# Designing a minibinder for a single-stranded DNA-binding protein

The target is a single-stranded DNA-binding protein from Comamonadaceae.

Target sequence: MTKTAKTPAPQAPAPAPAGARKVMPMPYINRKQIAGYVGQDPEYRVMTNGDAVVSLTVATVYSYRDAAQQWQDITEWHPVAFYRKQAENARALLRKGSGVYIEGRMHTRTWVADDKQERRRTELLVEKFFPISLEAGGAGQTDVHQGQDSQEDGGGNGGSVSMAGFDTPES

Starting binder: MDYKKMNEMIIEKIGVVSQYVDIKEEKGPKAGKKELREKIREFHRENRELLKEYNVVVGAKLTKHGPIIVITFN

Structure prediction before any mutation:
């Protein structure tokens, strides 16, 4: 693993230059979405400023057929960081092997290690996540799945619409 | 089986759940539920054939820590 750039230690902000003009803002976009499996149990820690942090990886797989007509799989490991409330939620909901959907932005942490070398780590900084649970249906021994409607919300349910487990408080 | 279409449908459902959480947090549960009702109807209308073809249910379980997407295969 090779790091090609070094960043000096942070400096005090400079005063605005005399005569500086306004700069039109760039419409920056920094978004990433993944869905996959958690690679290890969440690593929980508390930073010096008191913020909770959870770190973990998510594995995603891309399958394609190569020029020789053979199926190939590419597994990508995504470092992911959860902060504050999201960290507490991730700690409560995720473990090794959990399915998860995550969206957020790429973020690079930089610090100076004890050896005075600058260290960098690029992670997906979580803005939203939802665990994904894959479950077998409880149809029992019946072989009749023909004509079974998997749609559980009803347009005929008065003034409300519901889906299985969605927007319904748990008891 | 064409898993690409199923994955796109699941991503769409995740988007519906995400919008619900955003609107509920920003504007309260009444506004969130109104927007969600309209999006759920559209989701089911657009995906009726795929939900039947794959014999799956895509739902969400609400917890105190947030929603969980639940995909049930029959």
């Amino acid at each position: 693993m090779t790091k090609t750039a070094k960043t000096p230690a942070p400096q005090a902000p400079a005063p605005a230059p005399a005569g500086a003009r306004k700069v039109m803002p760039m419409p920056y976009i920094n978004r990433k979405q993944i869905a996959g499996y958690v690679g290890q149990d969440p690593e929980y820690r508390v930073m010096t400023n008191g913020d909770a942090v959870v770190s973990l990886t998510v594995a995603t797989v891309y399958s394609y057929r190569d020029a020789a007509q053979q199926w190939q799989d590419i597994t990508e490991w995504h470092p992911v960081a959860f902060y504050r409330k999201q960290a507490e939620n991730a700690r409560a909901l995720l473990r090794k092997g959990s399915g998860v959907y995550i969206e957020g932005r790429m973020h690079t942490r930089t610090w100076v290690a004890d050896d005075k070398q600058e260290r960098r780590r690029t992670e997906l900084l979580v803005e939203k996540f939802f665990p994904i649970s894959l479950e077998a249906g409880g149809a029992g021994q019946t072989d009749v799945h023909q004509g079974q409607d998997s749609q559980e919300d009803g347009g005929g349910n008065g003034g409300s619409v519901s889906m299985a487990g969605f927007d319904t408080p748990e008891s | 089986m064409d898993y690409k279409k199923m994955n796109e449908m699941i991503i769409e459902k995740i988007g519906v759940v995400s919008q619900y959480v955003d609107i509920k947090e920003e504007k309260g549960p009444k506004a969130g539920k109104k927007e969600l009702r309209e999006k759920i109807r559209e989701f089911h209308r657009e995906n009726r054939e795929l939900l039947k073809e794959y014999n799956v249910v895509v739902g969400a379980k609400l917890t105190k820590h947030g929603p969980i997407i639940v995909i049930t295969f029959n």

Every structure and binding effect described here is computed, not measured.

## A60→M and K61→F

With these two changes in the binder's first strand, the variant is predicted to bind worse, so the starting design remains the baseline. Both positions only graze the target, before and after. The pose shifts, and binder S18 and V21 leave target F130 while I69 leaves target I132. The added bulk seems to cost packing elsewhere.

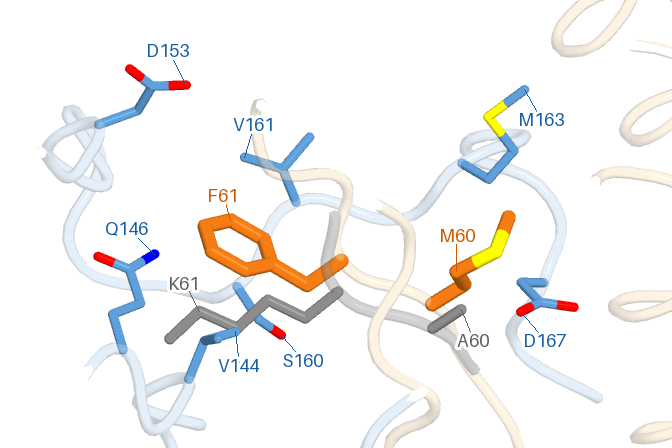
K61→F and A60→M near target Q146, V161 and M163, with old side chains gray, new ones orange and target residues blue. These views use one predicted model apiece and draw its polar contacts as dashes; some don't hold up in repeat predictions, and the text doesn't count them.

## V17→L and H65→Y

This pair is predicted to bind better and becomes the baseline. L17, in the first helix, lies against target F130 as valine did. Loop residue Y65 gives up histidine's hydrogen bonds to target N89 but still covers N89, A92 and L93. Larger side chains may suit these mostly nonpolar patches, though binder K13, A60 and L62 also gain contacts.

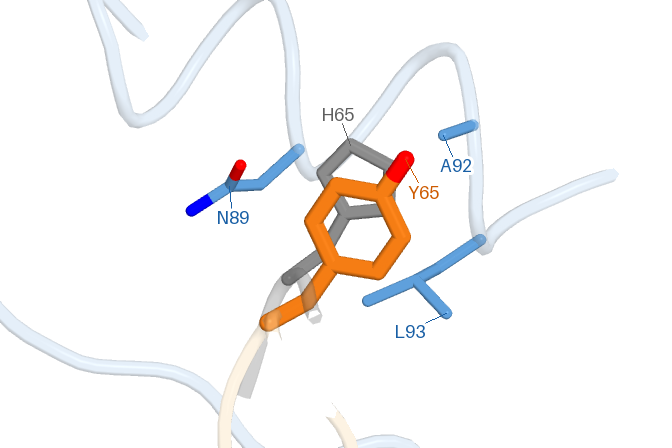
H65→Y beside target N89, A92 and L93.

## I14→T, P29→L, R48→S and K64→H

Predicted binding gets worse, and the changes are dropped. In the first helix, I14 spanned the target's Y101 and F130 rings, whereas the smaller, polar threonine reaches only F130. S48 loses arginine's salt bridge to target E170, and binder S18 loses its hydrogen bond to target K128. Any of these could matter. Positions 29 and 64 had little or no contact.

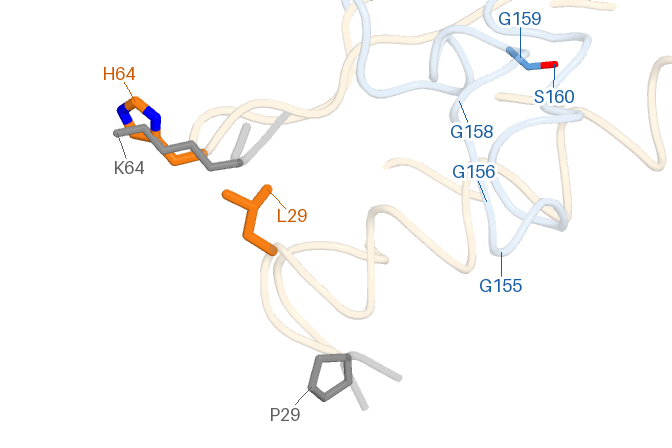
K64→H and P29→L, with target G158, G159 and S160.

## I11→L and K33→R

The variant is predicted to bind better and takes over as the baseline. L11, in the first helix, now brushes target Q33 and Y101, while R33, in the second, has no stable partner. Binder D22 even loses its salt bridge to target K128, so the contacts don't readily explain the gain.

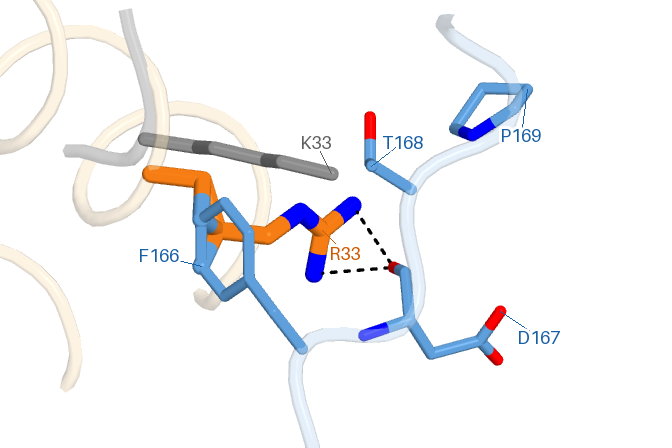
K33→R, with target F166 through P169.

## R41→K and I68→L

These conservative changes are predicted to weaken binding and are not kept. Position 41, in the second helix, makes no lasting contact either way. In the second strand, L68 adds target I132 to its contact with P131. Leucine favors strands less than isoleucine does, which may outweigh the extra packing.

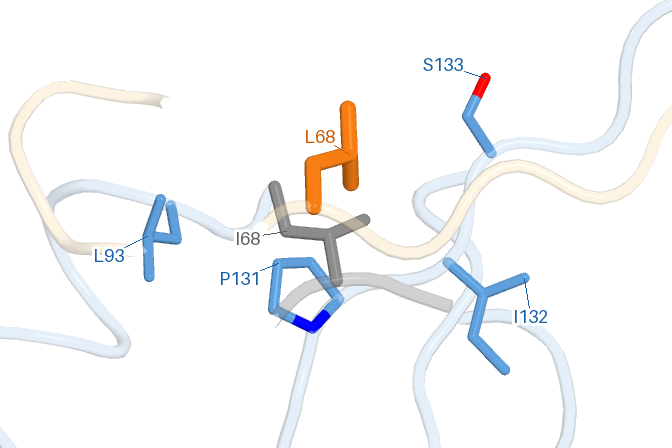
I68→L near target P131 and I132.

## R48→K and I69→P

The model predicts far worse binding, so the baseline stands. Position 48 is out of contact, but I69 paired its backbone with target P131 and S133 and packed against F130 and I132. Proline, which lacks a backbone NH, loses the P131 hydrogen bond and the I132 contact. Binder I14 also leaves target Y101 and F130. Disrupted strand pairing is the likely cause.

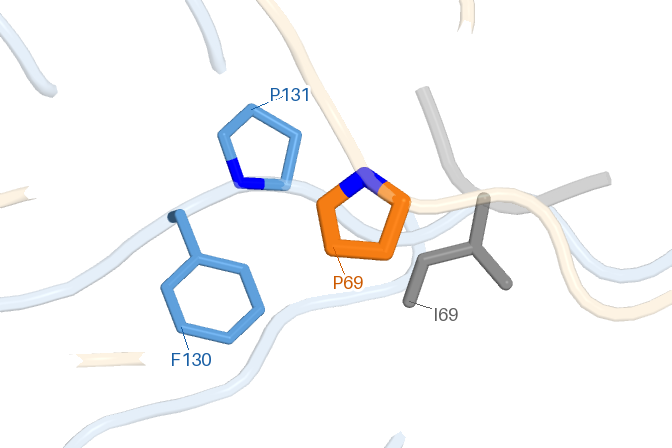
I69→P beside target F130 and P131.

## R33→H and P67→Y

This variant is expected to bind far worse and is discarded. Neither residue at position 33 holds the target. P67, in the second strand, sat against target F130, which the bulkier tyrosine only skims. Binder I14, L17 and S18 lose their respective contacts with target Y101, F130 and K128, suggesting that proline helps seat the first helix.

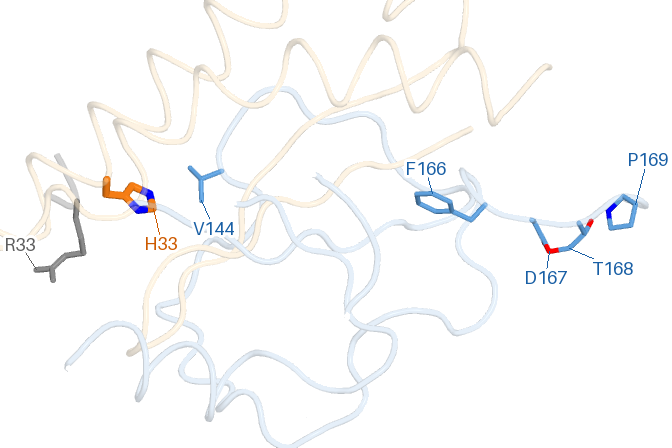
R33→H, with target V144, F166 and D167.

## I14→E, S18→E, I40→M and I68→F

Together these changes make predicted binding far worse, and none is kept. E18 forms a salt bridge with target K128, and F68 reaches target L93. However, E14 abandons target Y101 and F130, and M40 loses target M163. Placing a charge against an aromatic patch is a plausible culprit, though it isn't tested alone.

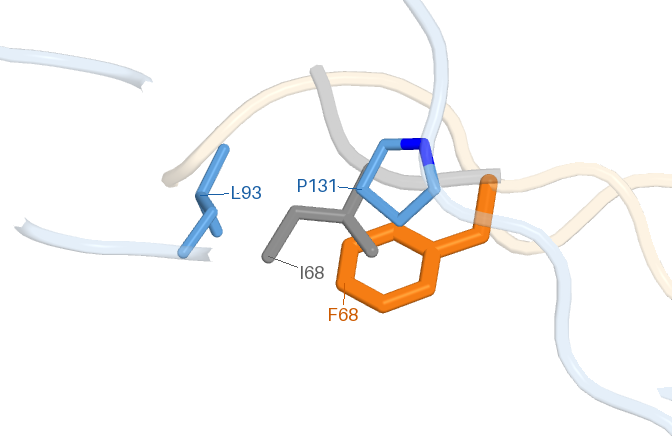
I68→F beside target L93 and P131.

## Y20→T, R33→P, A60→V and I69→F

The prediction is for far worse binding, and the baseline holds. No reliable pose emerges, so there are no new contacts to compare. Proline could disturb the binder's second helix, and phenylalanine could crowd the spot where I69 met target F130 and I132. Positions 20 and 60 had little or no contact.

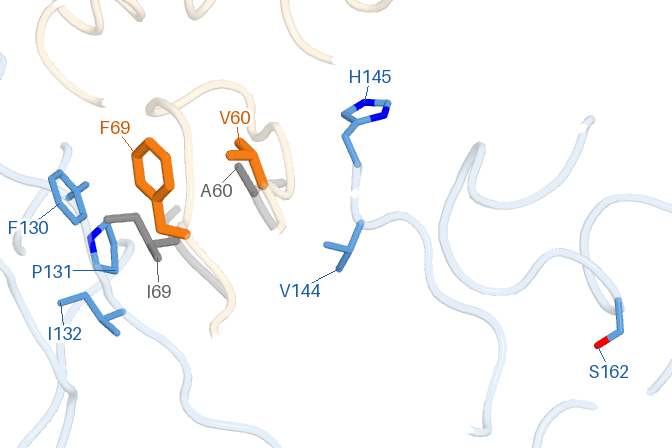
I69→F and A60→V, with target F130, I132 and S162.

## R37→G and I71→T

This pair is also predicted to bind far worse and is set aside. In the second strand, T71 keeps the backbone hydrogen bonds to target S133 and E135 and still touches L134, but loses I132. R37 only grazed target F166, yet glycine may loosen the second helix. Either thinner packing or a less stable helix could be responsible.

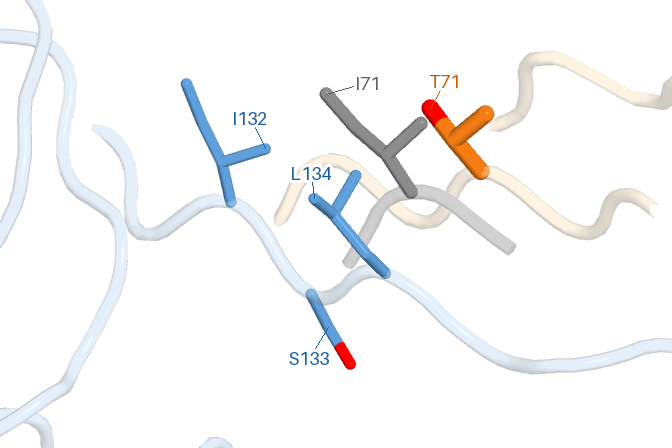
I71→T alongside target I132, S133 and L134.

## R37→Q and P67→V

Binding is predicted to be worse, leaving the baseline in place. Position 37 trades one glancing contact for others. Valine, like tyrosine earlier, barely reaches target F130, and binder I14, L17 and S18 lose the same contacts. Because a small replacement does this too, proline's ring shape probably matters more than size alone.

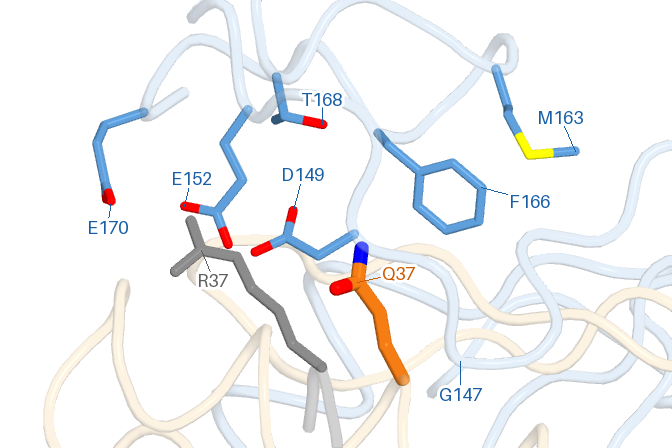
R37→Q, with target D149, M163 and F166.

## Q19→H and E38→K

With these changes, one in each helix, the design is predicted to bind better and becomes the baseline. Neither position touches the target consistently before or after, and binder F73 loses its packing on target L134. The contacts don't account for the improvement.

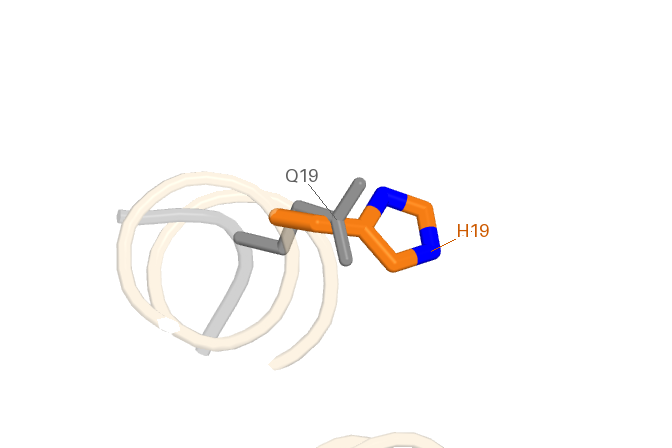
Q19→H, with no target residue close enough to draw.

## I40→R and T63→M

Predicted binding is about the same, so the baseline stays. R40 gives up isoleucine's packing on target F166 and D167, while loop position 63 remains at the fringe. Binder V21 gains target F130, and Y65 loses target A92. Either these effects cancel or the contacts matter little.

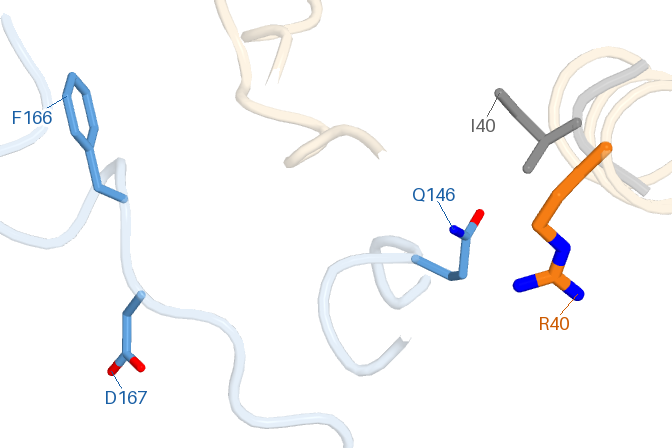
I40→R, with target Q146, F166 and D167.

## V57→F, L62→W, T63→Y and V70→D

This variant is predicted to bind far worse and goes no further. In the first strand, L62 paired its backbone with target V161 and packed on V161 and M163, and tryptophan loses all of that. F57 moves from target P169 to Q146, and Y63 stays marginal. D70 loses valine's packing on target E135, possibly through charge repulsion. Both binder strands appear compromised.

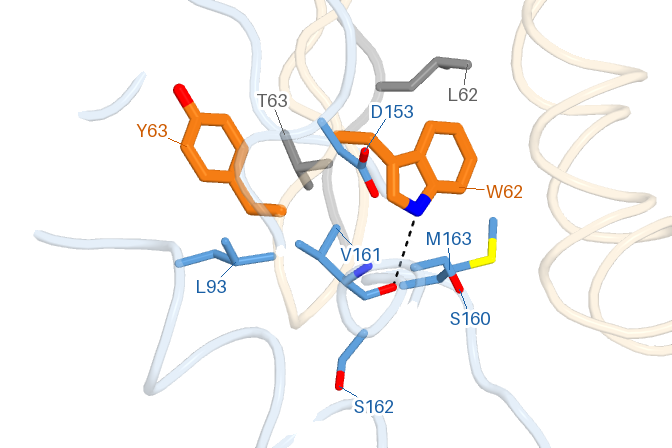
L62→W and T63→Y, with target S160, V161 and M163.

## E12→Q, K13→M, I68→V and I71→M

The combination is predicted to bind better and is the new baseline. In the second strand, flexible M71 keeps the backbone pairing and packs on target I132 as well as L134, while V68 retains target P131. Position 12 stays out of contact, and M13 gives up a salt bridge to target D167. Fuller packing may explain the gain, but so may new contacts from binder M1 and Y3 to target S63, and from A60 to target M163.

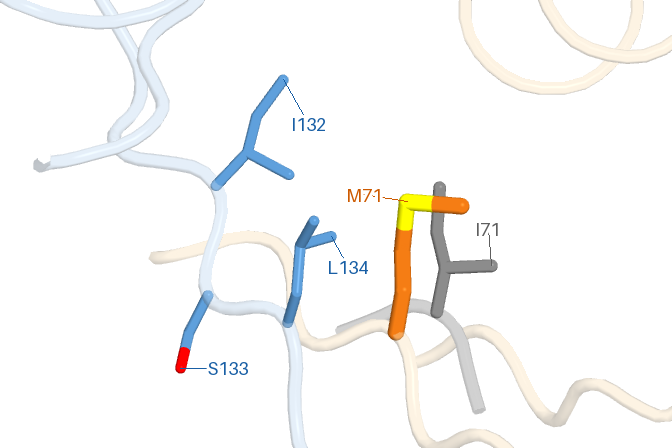
I71→M alongside target I132, S133 and L134.

## L62→R and Y65→F

The pair is predicted to bind worse and is not adopted. R62 still touches target V161 and adds E152, but loses the backbone pairing with V161. F65 covers the same target residues as tyrosine. Binder M1 and Y3 also let go of target S63. The contacts point more toward arginine than toward the missing hydroxyl.

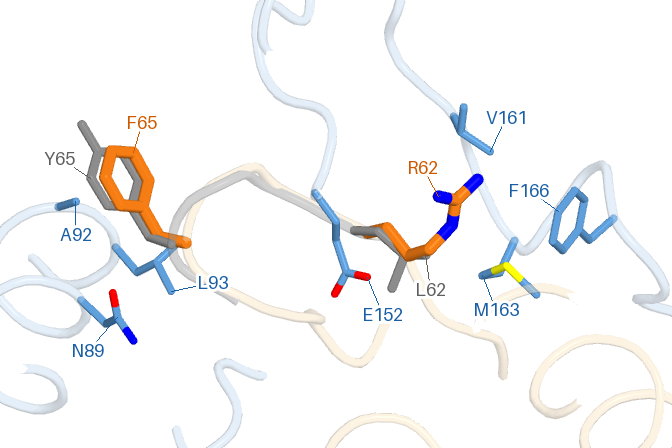
L62→R and Y65→F, with target N89, A92, L93, E152 and V161.

## The final design

The best design is the variant that introduced E12→Q, K13→M, I68→V and I71→M. It also carries V17→L, H65→Y, I11→L, K33→R, Q19→H and E38→K. It is predicted to bind far better than the start, with a confidently modelled interface.

Final sequence: MDYKKMNEMILQMIGVLSHYVDIKEEKGPKAGRKELRKKIREFHRENRELLKEYNVVVGAKLTKYGPVIVMTFN

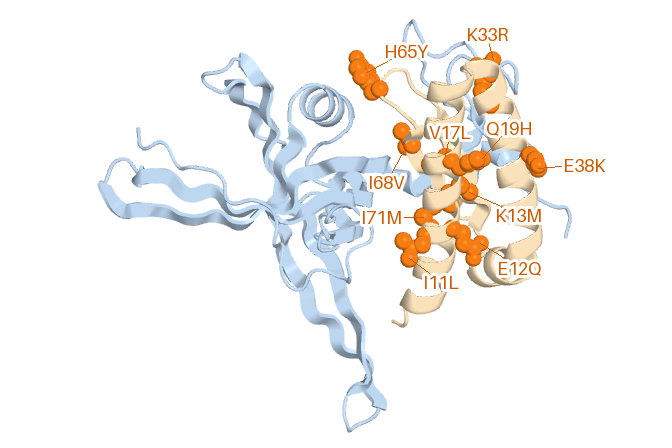
The final complex, with the target pale blue, the binder pale orange and side chains that differ from the start as orange spheres.

## What this target wants

The predictions favor a binder strand whose backbone pairs along target P131 to G137 through I69, M71 and F73. Its side chains should be hydrophobic: isoleucine at 69 against target F130 and I132, methionine at 71 over I132 and L134, and β-branched residues at 68 and 70.

Around target F130 and Y101, they favor nonpolar I14 and L17 and proline at 67, with S18 hydrogen bonding to target K128. Tyrosine at 65 suits the target's N89, A92 and L93 patch. Binder A60 and L62 add backbone pairing with target M163 and V161.

Since no change was tested alone, the cautions are inferences. The predictions argue against proline in the paired stretch, replacing P67, polar residues at 14, 70 or 71, and bulky or charged ones at 62. Salt bridges look more expendable than strand pairing and hydrophobic fit.